Designing a minibinder against exodeoxyribonuclease VII

The target is the large subunit of exodeoxyribonuclease VII from Lactobacillales.

Target sequence: MEYLTVSALTKYIKRKFDADPYLEKVFLTGEISNFRLRPNHQYFSIKDDQAKISAVMFKNAFRKLNFQPEEGMKVMVVGRISIYETTGNYQIYIDQMEPDGIGALYQAYEQLKKNVRK

Starting binder sequence: GKPKMPKKDAKKIVAKEFKKRKAKAKKKSKMSAKEAEELIDDLADNYSDMSGKVDEETNLAFVDQTIDYALAQ

Modelled complex:
């Protein structure tokens, strides 16, 4: 009978996450929540109506921003997903962040449609 | 709701976790003492904020995960 231990399973799942190229660079949009400005590293969440994910933005990435993130702001982020094998929780480690707006997504969508038709 | 833990108490917890995670790390970290202090201080601030919002196990897991990730960089 071949039963896994819990730690063997969680370690295997972590390897799958760490090896997945799609999770190495994720393009994510959502709303900033639980945000309070800290001196160096920022810890907050990105959410939509259905889900929430914990977010970390280390000092070196945060210093590059050209705007001040705020609670409730809609953003587009680029980051890496990592799972913690001990608890099965995953986080996004954000490398880039920009304000989001429906207009920006709509313009990108319209541009793609025009290119496909011509 | 639940009163949040003062930052000074949270810092003791986070510093203890940092020492434990560093001792368990398979790879020697490139992190300087200054970088470690900055990480501990900001994580302690977050741990304090979240102490009134989430259970202790969840709050500590976030700290441990973030420390392990940072040490592996």

Every structure and effect described here comes from computational prediction, not from measurement.

The first variant, D45→E in helix 2 of the binder, is a poorer predicted binder than the starting design. Aspartate at this position forms salt bridges with the target's R36 and R38. Glutamate keeps both and also rests against the two arginines, so the contacts do not explain the loss. The shorter side chain may simply place the charge with less strain.

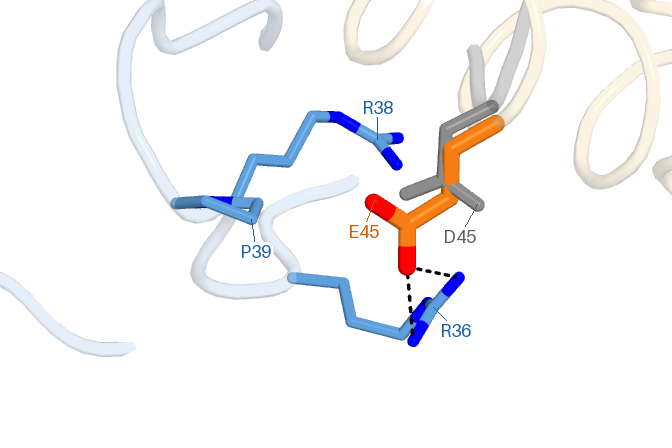
D45→E beside target residues R36, R38 and P39, with the old side chain in gray, the new one in orange and the target's residues in blue. In every panel, a dashed line is a polar contact in that particular model; the text goes by what most predictions agree on, which may be fewer bonds.

At the same position, D45→N also gives a poorer predicted binder. Asparagine is about the size of aspartate but neutral, and it only grazes the target's R36 and R38. Nearby, the binder's D42 loses a hydrogen bond to target N40. Together, the two variants suggest that position 45 needs both a negative charge and a short reach.

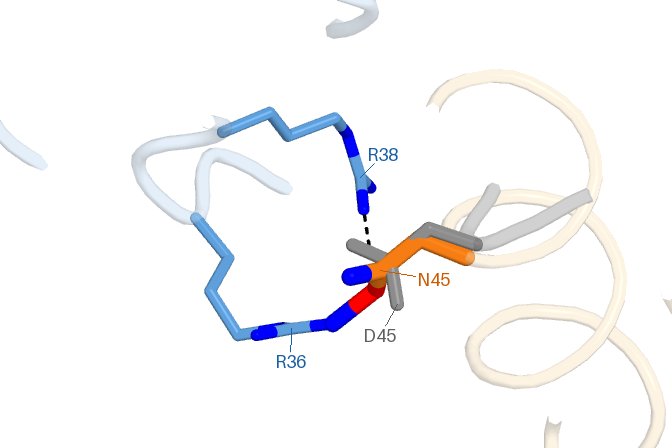
D45→N beside target residues R36 and R38.

The edit D42→Y, one turn earlier in helix 2, makes a far poorer predicted binder. D42 nestles against the target's N40, H41 and Y43, with hydrogen bonds to the backbone of N40 and H41 and another to the N40 side chain. With tyrosine, the binder cannot be placed reliably on the target. A bulky ring probably cannot fit where a small carboxylate grips the loop backbone.

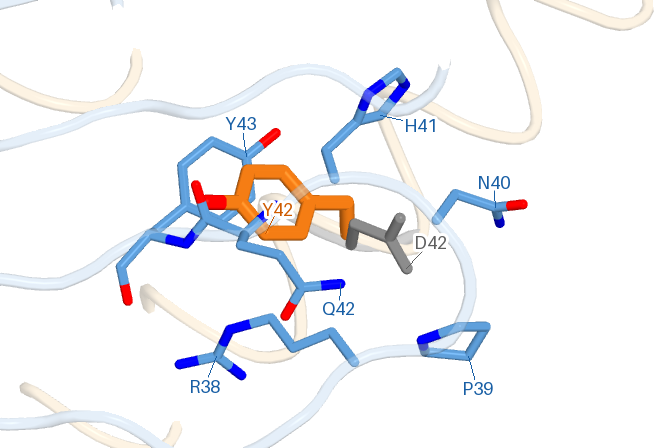
D42→Y laid onto the earlier design's pose, with target residues R38 through Y43.

With E38→N, also in helix 2, the design is a poorer predicted binder. E38 lies against the target's N40 and forms a salt bridge with its K59. Asparagine still touches N40 but has no charge to offer the lysine, which likely accounts for the loss.

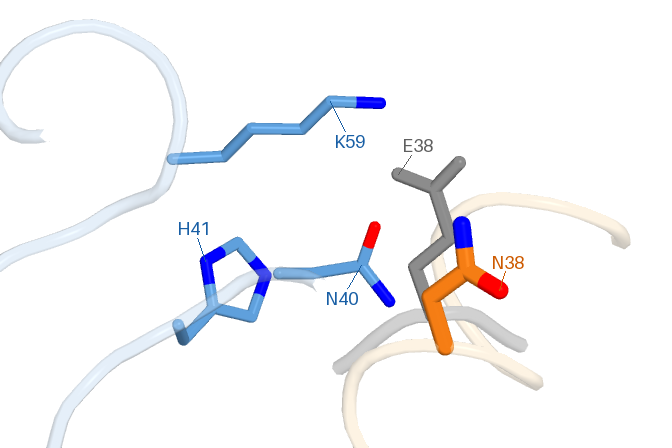
E38→N near target residues N40, H41 and K59.

E38→M likewise yields a poorer predicted binder. Methionine, too, keeps the contact with target N40 and gives up the salt bridge to K59. Since neither a short polar side chain nor a long nonpolar one stands in for glutamate, charge appears to be what matters here.

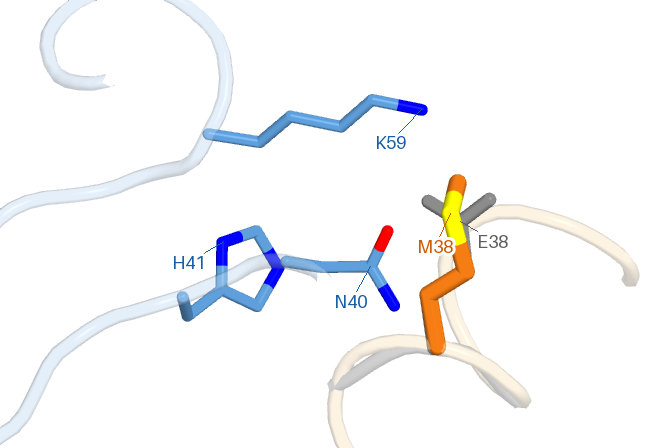
E38→M near target residues N40, H41 and K59.

The helix 2 variant N46→K is about as good a predicted binder as the starting design, which remains the running best. N46 donates or accepts a hydrogen bond at the target's R38 and leans on both R38 and Y43. Lysine keeps the packing without the bond, suggesting that the bond contributes little.

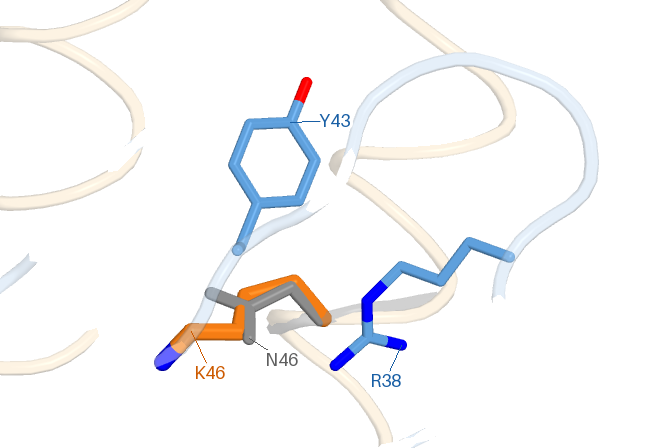
N46→K with target residues R38 and Y43.

L43→A, in the same helix, produces a far poorer predicted binder. Leucine sits against the ring of the target's Y43, whereas the alanine variant has no dependable binding arrangement. A methyl group probably leaves this hydrophobic contact unfilled, and it may also weaken the packing of the binder's own helices.

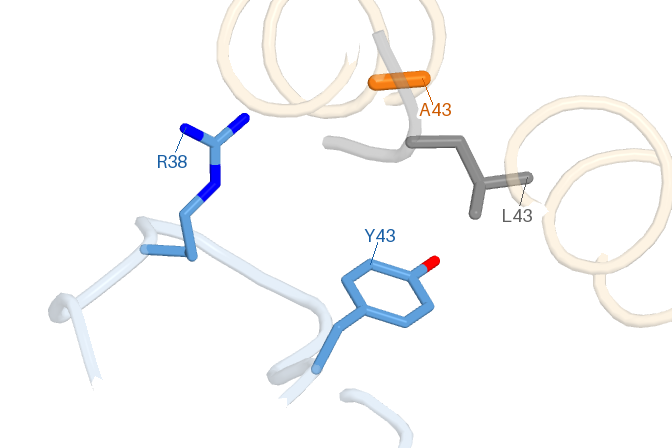
L43→A with target residues R38 and Y43.

In helix 3, Q65→H makes a better predicted binder and becomes the running best. Glutamine hydrogen-bonds to the backbone of the target's S82 and N89 and to Q91, while touching Y84 and Q91. Histidine instead bonds to S82 and Y93 and lies across S82, I83, Y84, Q91 and Y93. Its flat, polar ring seems well suited to this strand surface, where aromatic and polar groups mix. The neighboring binder residue T66 gains a contact with target V56 and a hydrogen bond to Q91. Binder D42 loses its bond to the side chain of target N40, so that bond is apparently dispensable.

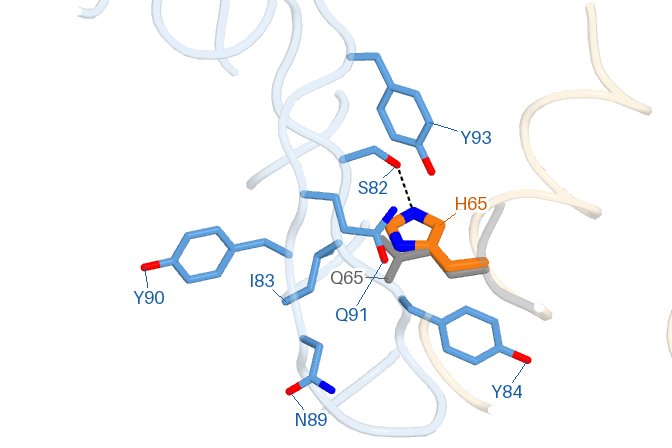
Q65→H among target residues S82, I83, Y84, N89, Y90, Q91 and Y93.

Made on this new running best, H65→V is a far poorer predicted binder. In place of the broad contact between histidine and the target's strands, the prediction finds no convincing way to seat the binder. Valine is short and branched, and its side chain cannot hydrogen-bond to target S82 or Y93. It probably lacks both the reach and the polarity for this site.

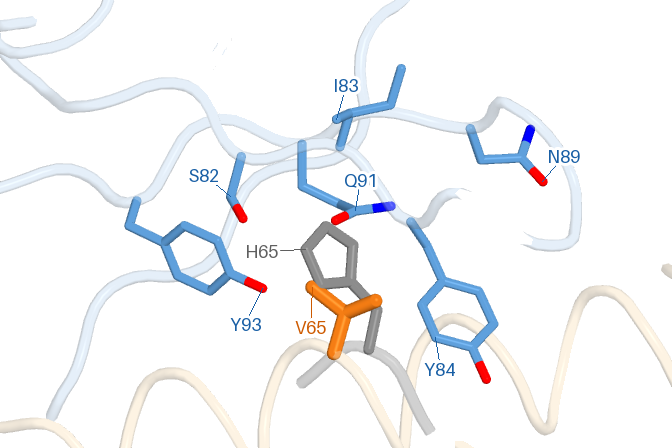
H65→V among target residues S82, I83, Y84, N89, Q91 and Y93.

Back in helix 2, D42→L gives a far poorer predicted binder. In the running best, D42 touches the target's R38, N40, H41 and Y43 and still bonds to the backbone of N40 and H41. With leucine, the binder's placement becomes uncertain. Leucine is smaller than tyrosine yet also fares badly, which points to the missing backbone hydrogen bonds as well as to bulk.

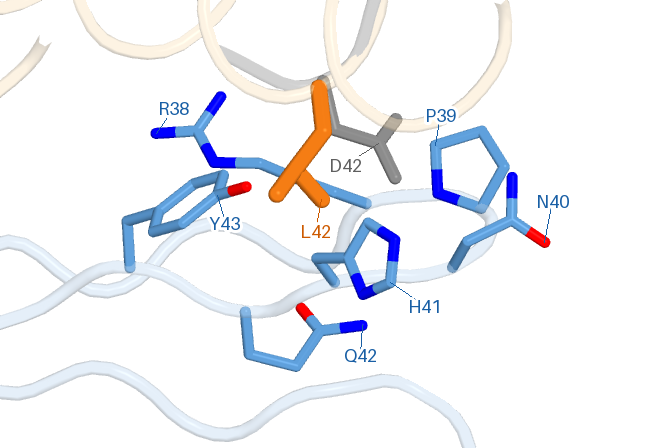
D42→L laid onto the earlier design's pose, with target residues R38 through Y43.

N46→R is neither a better nor a poorer predicted binder, and N46 stays. Like lysine, arginine loses the hydrogen bond to target R38 but remains in contact with R38 and Y43. A positive charge is tolerated beside the target's arginine, perhaps because a long, flexible side chain can turn its tip away.

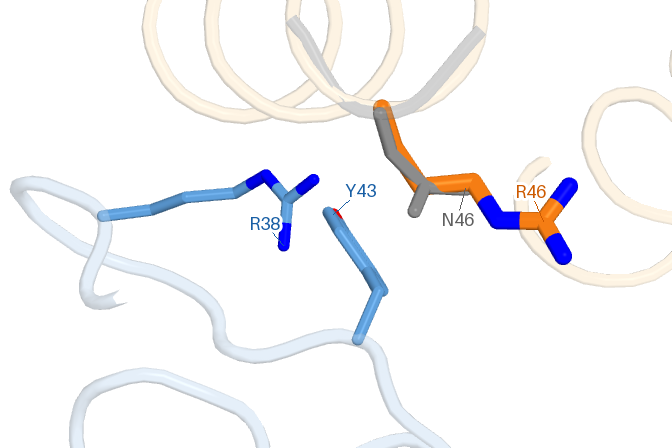
N46→R with target residues R38 and Y43.

The edit E35→D, early in helix 2, gives a better predicted binder and is carried forward along with H65. E35 has no lasting contact with the target, but aspartate forms a salt bridge with target K59, the lysine that also pairs with binder E38. The charge is unchanged, so the shorter side chain presumably positions it better. Changes in helix 3 may contribute too: H65 now touches target Y90, and binder D68 rests on target Y84 and hydrogen-bonds to it.

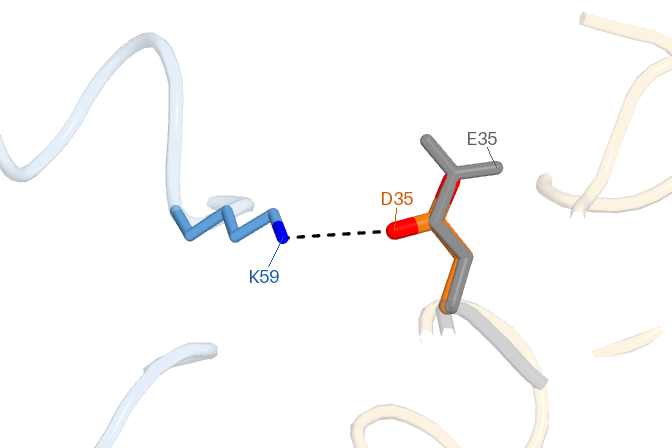
E35→D beside target residue K59.

D49→Q, at the other end of helix 2, is a comparable predicted binder and is not kept. Salt bridges with the target's R36 and R38 give way to hydrogen bonds with R38 and the backbone of N34. The binder's H65 and D68 also lose their packing against target Y90 and Y84, respectively. The new bonds may offset these losses, and charge seems less important at position 49 than at 45.

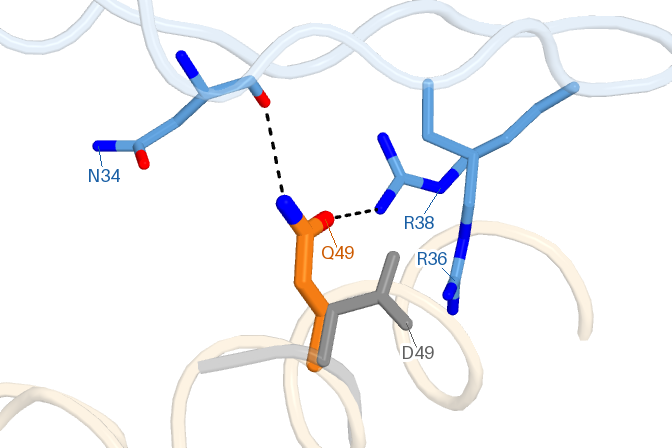
D49→Q near target residues N34, R36 and R38.

In helix 1, R21→H results in a better predicted binder and joins D35 and H65 in the running best. Arginine hydrogen-bonds to the target's Y84, whereas histidine lies against it. Binder D68 loses its own bond to Y84, but helix 3 gains others: from the A61 backbone to target N89, from H65 to the backbone of target S82, and from the H65 backbone to target Y93. The compact ring may let helix 3 settle more snugly onto the strands.

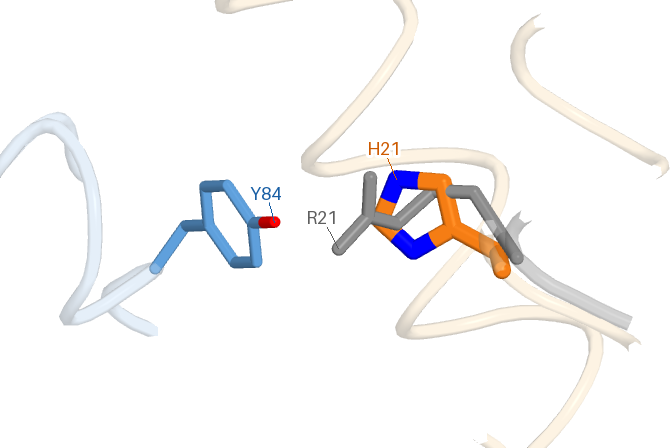
R21→H beside target residue Y84.

H65→Q, which restores the starting residue, makes a poorer predicted binder, so histidine stays. Glutamine bonds to the backbone of the target's S82 and N89 but packs against only Y84 and Q91, leaving I83, Y90 and Y93 behind. The contact of binder H21 with target Y84 also disappears, as does the bond from binder A61 to target N89. Histidine is thus preferred in two different backgrounds, probably for its wider coverage.

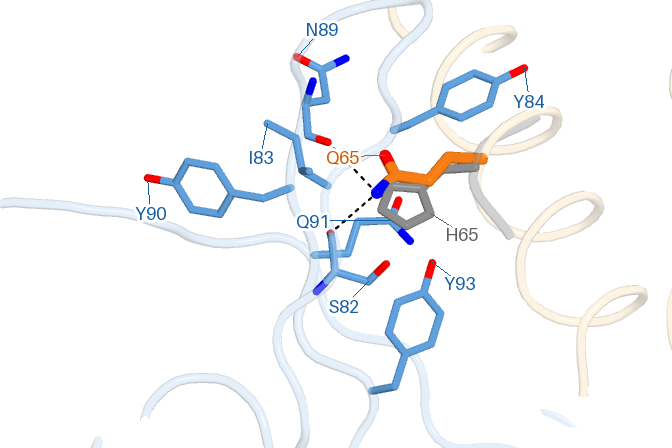
H65→Q among target residues S82, I83, Y84, N89, Y90, Q91 and Y93.

With N46→W, the design is a roughly equivalent predicted binder, and the running best is unchanged. Tryptophan rests on the target's R38 and Y43 without the hydrogen bond that asparagine makes. Every residue tried here keeps that packing, which suggests a position with room to spare.

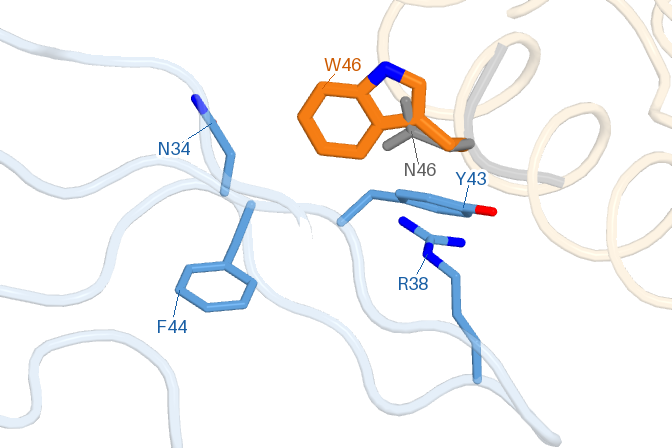
N46→W with target residues N34, R38, Y43 and F44.

The best design overall carries R21→H/E35→D/Q65→H. It is a far better predicted binder than the starting design, and its interface is modelled with confidence.

Final binder sequence: GKPKMPKKDAKKIVAKEFKKHKAKAKKKSKMSAKDAEELIDDLADNYSDMSGKVDEETNLAFVDHTIDYALAQ

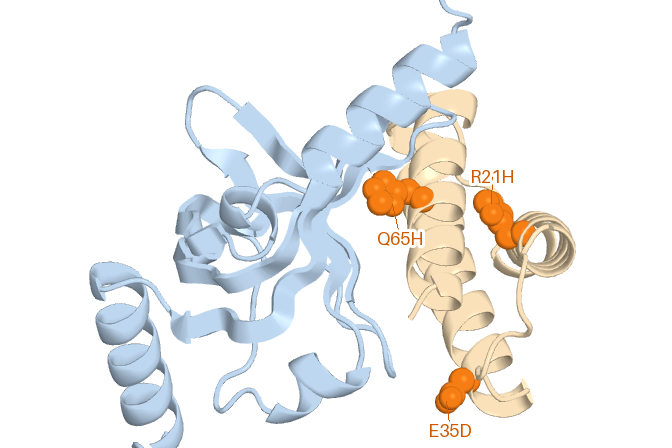
The whole final complex, with the target in pale blue, the binder in pale orange and the side chains of R21→H/E35→D/Q65→H as orange spheres.

The predictions favor a binder that engages two neighboring surfaces of this target. Along helix 2, they favor acidic side chains facing the target's basic residues: D35 and E38 for K59, and D45 for R36 and R38. Length matters as well as charge, with aspartate preferred to glutamate at both 35 and 45. Between these groups, binder D42 holds the backbone of the target's N40 and H41, and binder L43 supplies a sizable hydrophobic partner for target Y43.

On the target's strands, the predictions favor a polar ring at binder position 65 that can both pack broadly and hydrogen-bond to S82 and Y93, together with histidine at binder position 21 against target Y84. The binder's F62, T66 and Y69 cover the adjoining patch around target V56, F58, Q91 and Y93, although no variant tests them. Binder position 46 accepts varied side chains and position 49 accepts glutamine, in each case without gain. The edits to avoid are those that neutralize 38 or 45 and, above all, those that put a bulky or nonpolar residue at 42, shrink 43 to alanine, or place a short nonpolar side chain at 65.